# Mutating a minibinder against a bacterial BFN domain

The target was a bacterial BFN domain-containing protein, possibly just one domain of it. Its binding site combined strands and neighbouring loops with helices toward the C-terminus.

Target sequence: MIEMKVAGIALDAATRSPIVLLRDASERRALPIFIGQDQARSIIGALENHKPPRPLTHDLFVNLMDSWEMTLERIVIHSLQDNTFYAVLIMRQGDIKKEIDARPSDAIALALRTDSPIWVMEEVVADASIPVDREADEAERRAFRDFVSNLSPQDLIKRSDFRKKDEAQ

Starting 69-residue minibinder: QEELKEFLKEVAQKIYYRIKNGRPSSFLLSKEDIYVFLRVPEGIRSEEAIKERLAKAIEVMIEEYEKRQ

A model of the two together, with the target as the first chain:
């Protein structure tokens, strides 16, 4: 299992759907998980340490856990099947230990509020993480810098000049 | 502006690298604490189609940046 941290919420460029980003200690990989708008707001609220005047759903769950002396020891994102991520809450109450099925979005929202670790199975990271490219080949950077220098922001949508590279070769 | 130029350079560098390697790719575009997720499926090879997806991602990034102002 790999411990991961919430890096933030991304927007999908095509749909504007919210995506929670998890990163490992190396910061070389990010695990993107598509989530709902309400869950995204809850996660953002936790990251910003926002205290609403009335407890929202995830705050109510924390209050309930505290009232019954239940501890969230960690969450585990353990599988990915048919583009769906599966998670569990690892809960303890005295000598009783339980694993509770949860959506990753809800599990993350609770973990942030309880300062509980987020763990991801290595196979999930291997299957679904994307590299965070911080290092590009110097030659690639030089070639791309030259390419971009011939463009303006307005040209990015409709220019066919990219096809002229075959003529230069 | 200067900030837009820096963002365009970062986006352009990542996309060119992905095209050069010829693999299906998802891109995480970031500026400060703003993140935009961009996908370029394997079936999309034309520079025109890639530019269109980049322009949309840049538009989303600019809109989110302006909300912070």
């Amino acid at each position: 299992m790999i411990e991961m941290k919430v890096a933030g919420i991304a927007l999908d460029a095509a749909t504007r759907s919210p995506i929670v980003l998890l990163r490992d200690a190396s910061e070389r990989r990010a695990l993107p998980i598509f989530i709902g708008q309400d869950q995204a707001r809850s996660i953002i609220g936790a990251l910003e340490n926002h205290k609403p005047p009335r407890p929202l759903t995830h705050d109510l769950f924390v209050n309930l856990m505290d009232s019954w002396e239940m501890t969230l020891e960690r969450i585990v994102i353990h599988s990915l099947q048919d583009n769906t991520f599966y998670a569990v809450l690892i809960m303890r109450q005295g000598d009783i230990k339980k694993e509770i099925d949860a959506r990753p979005s809800d599990a993350i929202a609770l973990a942030l509020r309880t300062d509980s670790p987020i763990w991801v199975m290595e196979e999930v990271v291997a299957d679904a993480s994307i590299p965070v490219d911080r290092e590009a080949d110097e030659a690639e950077r030089r070639a791309f810098r030259d390419f971009v220098s011939n463009l303006s922001p307005q040209d990015l949508i409709k220019r066919s000049d990219f096809r002229k590279k075959d003529e230069a070769q | 502006q200067e900030e837009l130029k820096e963002f365009l350079k970062e986006v352009a560098q990542k996309i060119y690298y992905r095209i050069k390697n010829g693999r299906p790719s998802s891109f995480l575009l970031s500026k400060e604490d703003i993140y935009v997720f961009l996908r370029v499926p394997e079936g999309i090879r034309s520079e025109e189609a890639i530019k269109e997806r980049l322009a949309k991602a840049i538009e989303v990034m600019i809109e989110e940046y302006e909300k912070r102002q």

The target's strands presented Leu11, Arg16, Ile19 and Phe34, its loops Ala13 and Ile130, and its helical region Phe144, Phe147 and Val148. Every structure and outcome here was computed, not measured in a lab. Each step was compared with the baseline, the best design up to that point.

## Step 1: Gln13→Trp, Tyr16→Trp and Lys51→Val

When these mutations went into the binder, predicted affinity fell sharply. Binder Gln13 had rested against target Ala136 and Phe144, Tyr16 against target Ala143, and Lys51 against target Leu151. The variant could not be placed reliably. Two tryptophans may have crowded the target's helix, or valine may have lacked lysine's reach.

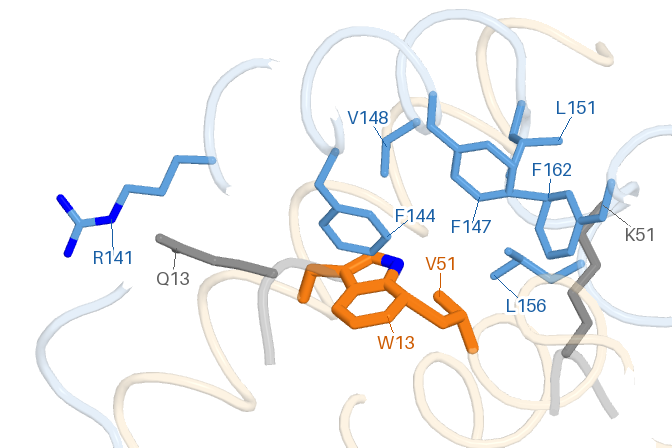
Gln13→Trp and Lys51→Val overlaid on the baseline pose near target Phe144 and Leu151, with old side chains gray, new ones orange and target residues blue. Throughout, dashed lines are the polar contacts of just the one model drawn; a bond that most other predictions lack is treated as absent in the text.

## Step 2: Val11→Trp, Ala12→Ile and Ala55→Glu

This mutant showed greatly diminished predicted binding. Binder Ala12 had sat against target Phe144, which Val11 only grazed, while Ala55 in the binder's second helix had no consistent partner. No dependable pose emerged. Enlarging two neighbours in the first helix may have left too little room for the target's ring.

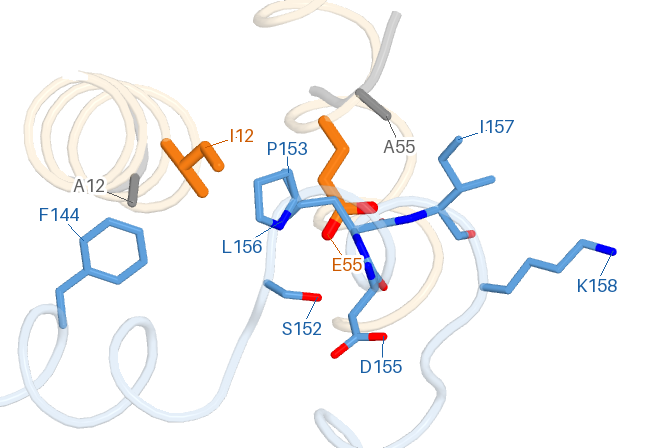
Ala12→Ile and Ala55→Glu overlaid on the baseline pose, with target Phe144, Pro153 and Leu156.

## Step 3: Ile58→Glu

The outcome of Ile58→Glu was a much less stable modelled complex. The isoleucine, in the binder's second helix, had only brushed target Leu156, yet replacing it left the binding pose uncertain. A charge is costly in nonpolar surroundings, so glutamate may have disturbed either the interface or the binder's own core.

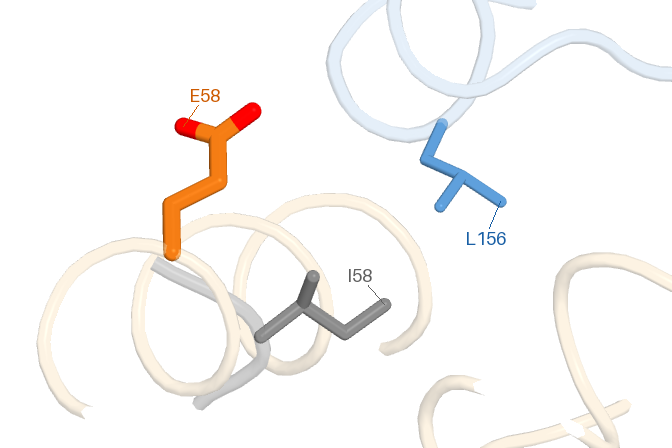
Ile58→Glu overlaid on the baseline pose beside target Leu156.

## Step 4: Ala12→Tyr, Gln13→Thr and Lys56→Val

In terms of predicted binding, this trio was a large setback. Binder Ala12 and Gln13 had both met target Phe144, and binder Lys56 had leaned on target Ala14. The new contacts could not be established. Tyrosine's bulk was one plausible problem, and another was that threonine and valine, which branch close to the backbone, tend to suit helices poorly.

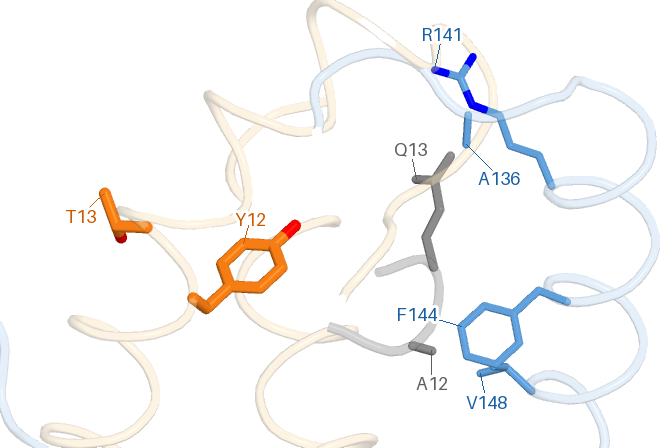
Ala12→Tyr and Gln13→Thr overlaid on the baseline pose, with target Ala136 and Phe144.

## Step 5: Ala57→Val and Glu63→Gly

Our model suggested that this pair hindered recognition of the target, so the starting design remained the baseline. In the binder's second helix, Ala57 had lightly touched target Ala13, and Glu63 had formed a salt bridge with target Arg16. Glycine cannot make that bridge and also loosens helices. That was a plausible cause, although the pose was uncertain and valine could have contributed.

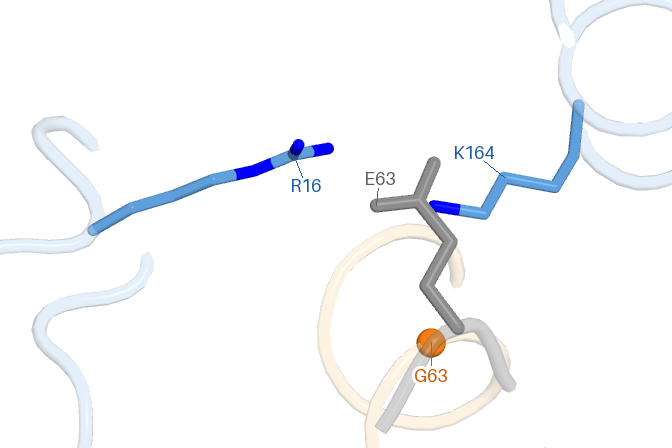
Glu63→Gly with target Arg16 and Lys164.

## Step 6: Leu38→Phe

With Leu38→Phe in the binder's third strand, predicted affinity rose substantially, and the variant became the baseline. Both side chains merely skimmed target Ala13. The binder shifted as a whole, and its Val60 lost contact with target Leu11. These contacts did not explain the gain.

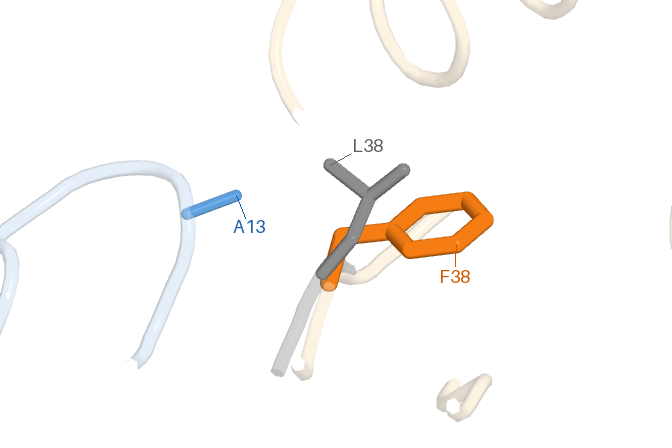
Leu38→Phe beside target Ala13.

## Step 7: Tyr17→Phe, Ser30→Ile and Lys56→Glu

In this mutant, predicted binding was roughly preserved, and the baseline stayed. Binder Tyr17 had no stable partner in the baseline, whereas phenylalanine lay against target Glu140, Ala143 and Phe144. Binder position 30 traded a glancing contact with target Asp133 for one with Val132.

Binder Glu56 kept lysine's contact with target Ala13 while removing a positive charge near target Arg16. The pose also moved, bringing binder Arg39 onto target Phe34. This attractive-looking chemistry added up to no clear benefit.

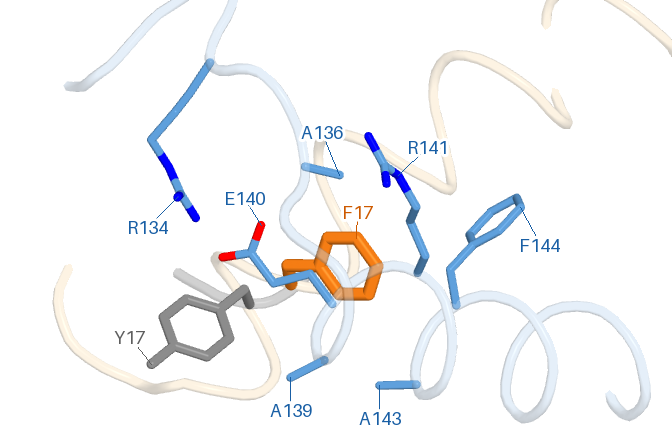
Tyr17→Phe with target Glu140, Ala143 and Phe144.

## Step 8: Ser26→Trp

Ser26→Trp strongly destabilized the modelled complex. Serine, in the binder's second strand, had just reached target Ile130, and the tryptophan variant had no well-defined placement. Its broad, rigid ring system may not have fitted beside that loop.

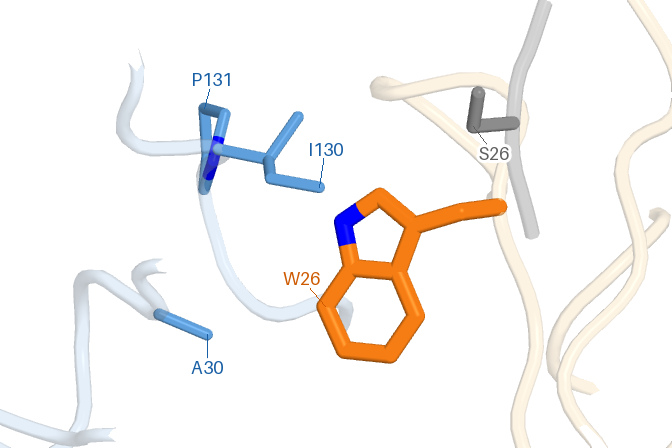
Ser26→Trp with target Ala30, Ile130 and Pro131.

## Step 9: Ser26→Met

For predicted binding, Ser26→Met was a move backward from the baseline. Methionine settled against target Ile130, which serine had scarcely touched. Its flexibility may explain why it cost less than tryptophan, but the fuller nonpolar contact gave no clue to why it trailed serine.

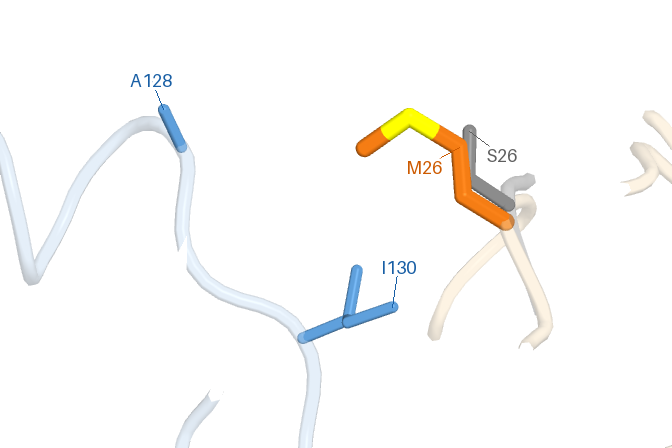
Ser26→Met with target Ala128 and Ile130.

## Step 10: Glu48→His

Our model suggested that Glu48→His severely hindered recognition. Neither residue at this position in the binder's second helix held a lasting target contact. The pose changed, with binder Tyr16 reaching target Phe144 and binder Tyr35 reaching target Ile9. Those additions did not account for the loss, so the effect may have been indirect.

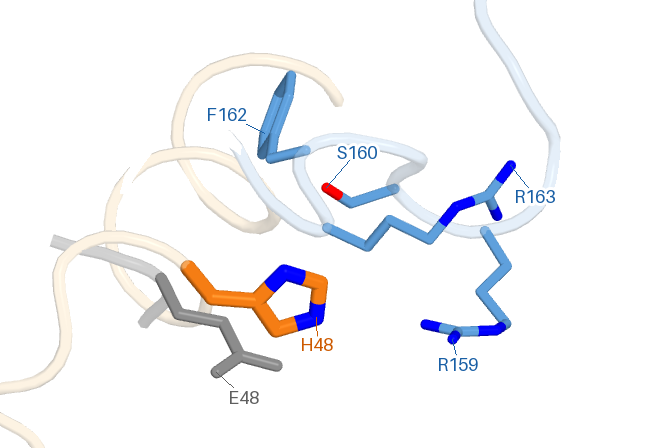
Glu48→His with target Arg159, Phe162 and Arg163.

## Step 11: Lys56→Trp and Glu59→Trp

When both tryptophans entered the binder's second helix, predicted affinity dropped steeply. Binder Lys56 had contacted target Ala13, close to the like charge of target Arg16, while binder Glu59 had no regular partner. The variant lacked a trustworthy pose. Any relief of repulsion may have been outweighed by replacing two flexible, charged side chains with bulky rings.

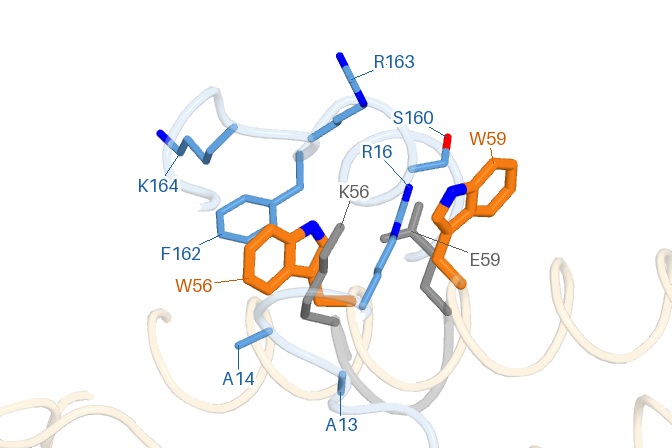
Lys56→Trp and Glu59→Trp with target Ala13, Arg16 and Phe162.

## Step 12: Ala12→Gly, Ile15→Val and Ser26→Met

This triple mutant showed enhanced predicted binding and became the baseline. Binder Ala12 and the loop residue Ile15 had lacked steady contacts in the previous baseline. Now Gly12 grazed target Phe144, Val15 nestled against that ring, and Met26 met target Ile130.

The binder repositioned, setting its Tyr16 against target Val132 and letting its Arg18 hydrogen-bond to the backbone of target Ala126 and Asp127. Binder Phe37 lost its packing with target Asp12, and binder Lys56 left target Ala13. Since Met26 alone had been unfavorable, the smaller side chains may have allowed a pose that suited it, but no single mutation could be credited.

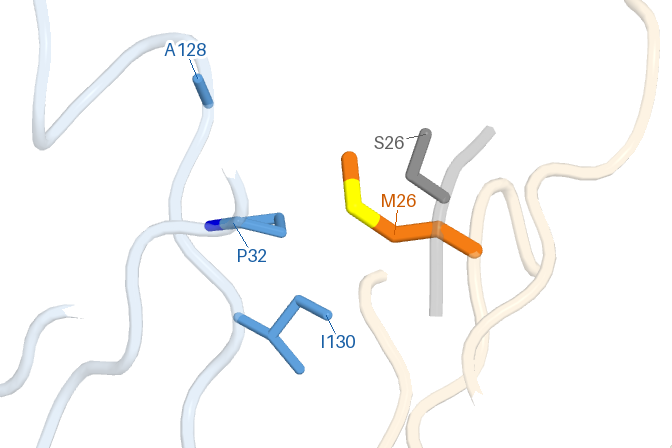
Ser26→Met with target Pro32, Ala128 and Ile130.

## Step 13: Glu64→Met

The outcome of Glu64→Met was a less stable predicted complex. Glutamate, in the binder's second helix, had both lain against target Leu11 and formed a salt bridge with target Arg16. Methionine kept only the Leu11 contact. Binder Phe27 gained a contact with target Phe144, but this apparently did not make up for the missing charge pair.

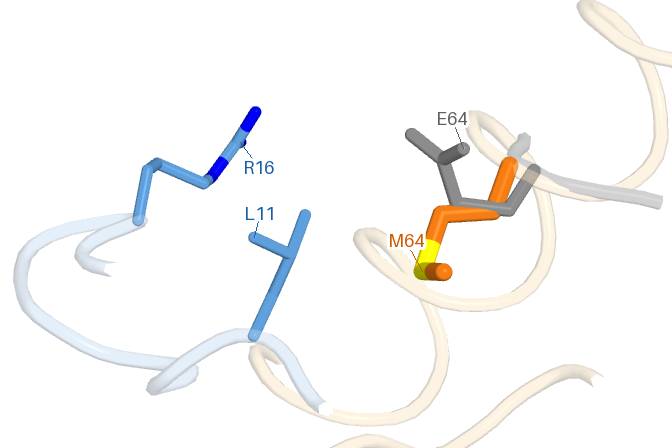
Glu64→Met with target Leu11 and Arg16.

## Step 14: Val15→Leu and Phe37→Asn

In terms of predicted binding, this pair fell far behind the baseline. Binder Leu15 touched target Phe144 as valine had. In the binder's third strand, Asn37 kept the backbone hydrogen bonds to target Leu11 and Ala13 and the contact with Ile19, but lost phenylalanine's reach to target Pro32, Phe34 and Ile130.

Elsewhere, binder Leu4, Phe7 and Tyr17 gained contacts, while binder Arg18 and Leu54 lost some. A small polar amide in a nonpolar pocket was the likelier problem, though it was not tested alone.

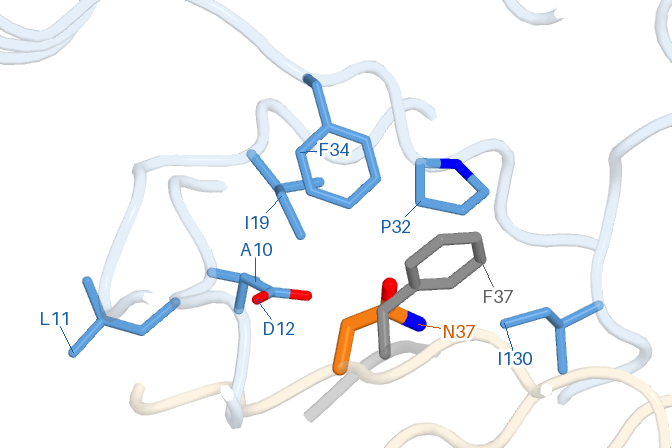
Phe37→Asn with target Ile19, Pro32, Phe34 and Ile130.

## Step 15: Tyr16→Gln and Ala57→Tyr

Our model suggested that these mutations weakened recognition, and they were not kept. In the binder's first strand, Gln16 retained the contact with target Val132 and added a hydrogen bond to target Arg23. Binder Tyr57 lay across target Ala13 and Ala14, where alanine had only brushed Ala13.

Binder Leu8 reached target Leu151, and binder Val11 and Val15 reached target Val148. Meanwhile Val15 left target Phe144, and binder Val60 left target Ala13. This mixed exchange pointed to no clear cause.

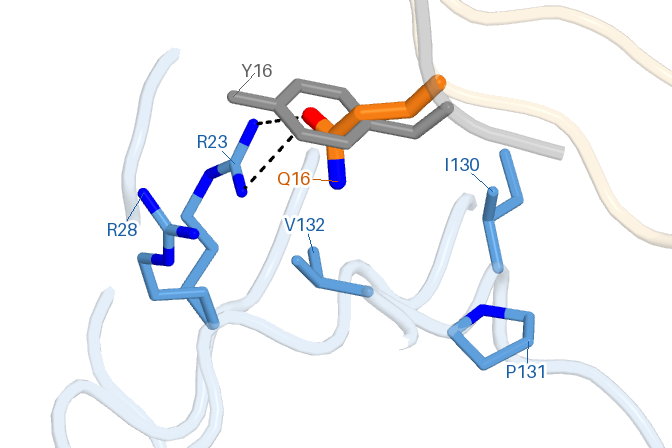
Tyr16→Gln with target Arg23 and Val132.

## Step 16: Phe38→Leu and Glu47→Gln

With these two mutations in the binder, predicted affinity rose, and both were carried forward. The restored Leu38 contacted target Ala13 just as phenylalanine had. Position 47, in the binder's second helix, lost its charge and swapped a faint contact with target Phe147 for one with Phe144.

Binder Leu8 gained target Leu151, and binder Val11 and Val15 gained target Val148, with Val15 leaving Phe144. The same rearrangement had accompanied a loss in step 15, so it could not by itself explain the gain. Either Gln47 helped, or the preference at position 38 had changed with its surroundings.

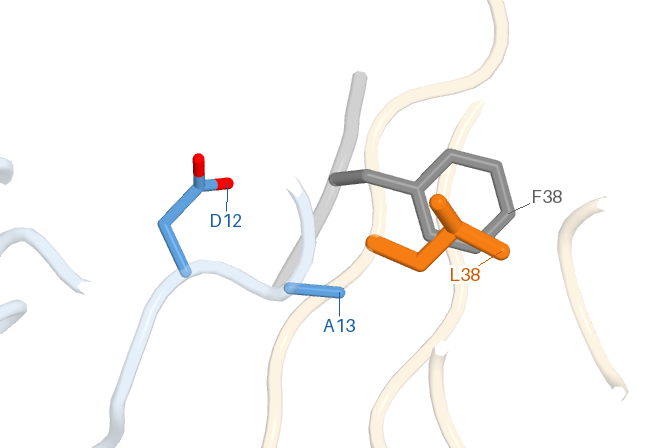
Phe38→Leu with target Asp12 and Ala13.

## The resulting design: Ala12→Gly, Ile15→Val, Ser26→Met and Glu47→Gln

The step 16 variant ranked best overall, with a confidently modelled interface and far better predicted binding than the start.

Its sequence: QEELKEFLKEVGQKVYYRIKNGRPSMFLLSKEDIYVFLRVPEGIRSQEAIKERLAKAIEVMIEEYEKRQ

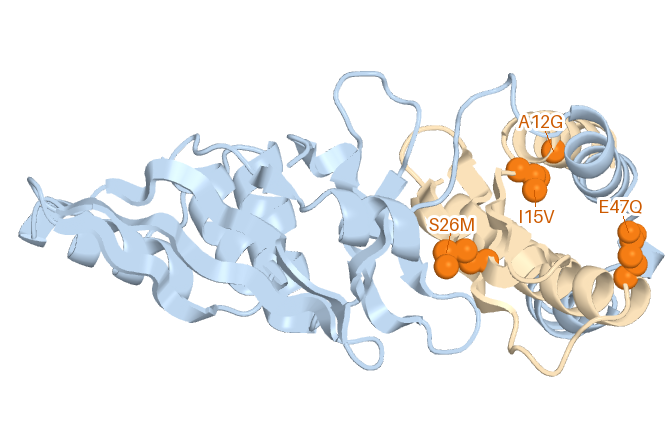
The whole final complex, with the target pale blue, the binder pale orange and side chains that differ from the start as orange spheres.

## What this target wants from a binder

The predictions favored a binder strand paired with the target's, with binder Tyr35 and Phe37 hydrogen-bonding to the backbone around target Leu11 and Ala13. A large nonpolar ring seemed to suit position 37, where it reached target Ile19, Pro32, Phe34 and Ile130.

In the best model, the target's Phe144, Phe147, Val148 and Leu151 were covered largely by aliphatic side chains: binder Leu8, Val11, Val15, Ile50, Leu54 and Ile58. Polar contacts completed the interface. Binder Arg18 bonded to the backbone of target Ala126, Asp127 and Ser129, while binder Glu59 and Glu63 paired with target Arg159 and Arg16, respectively.

Single mutations favored keeping binder Glu48, Glu64 and Ile58, and avoiding tryptophan at position 26. Combined mutations argued more tentatively against bulk at binder positions 12, 13, 56 and 59, glycine at 63 and a small polar residue at 37. Methionine at 26 and phenylalanine at 38 were best judged within each whole design, since added contacts alone did not guarantee better predicted binding.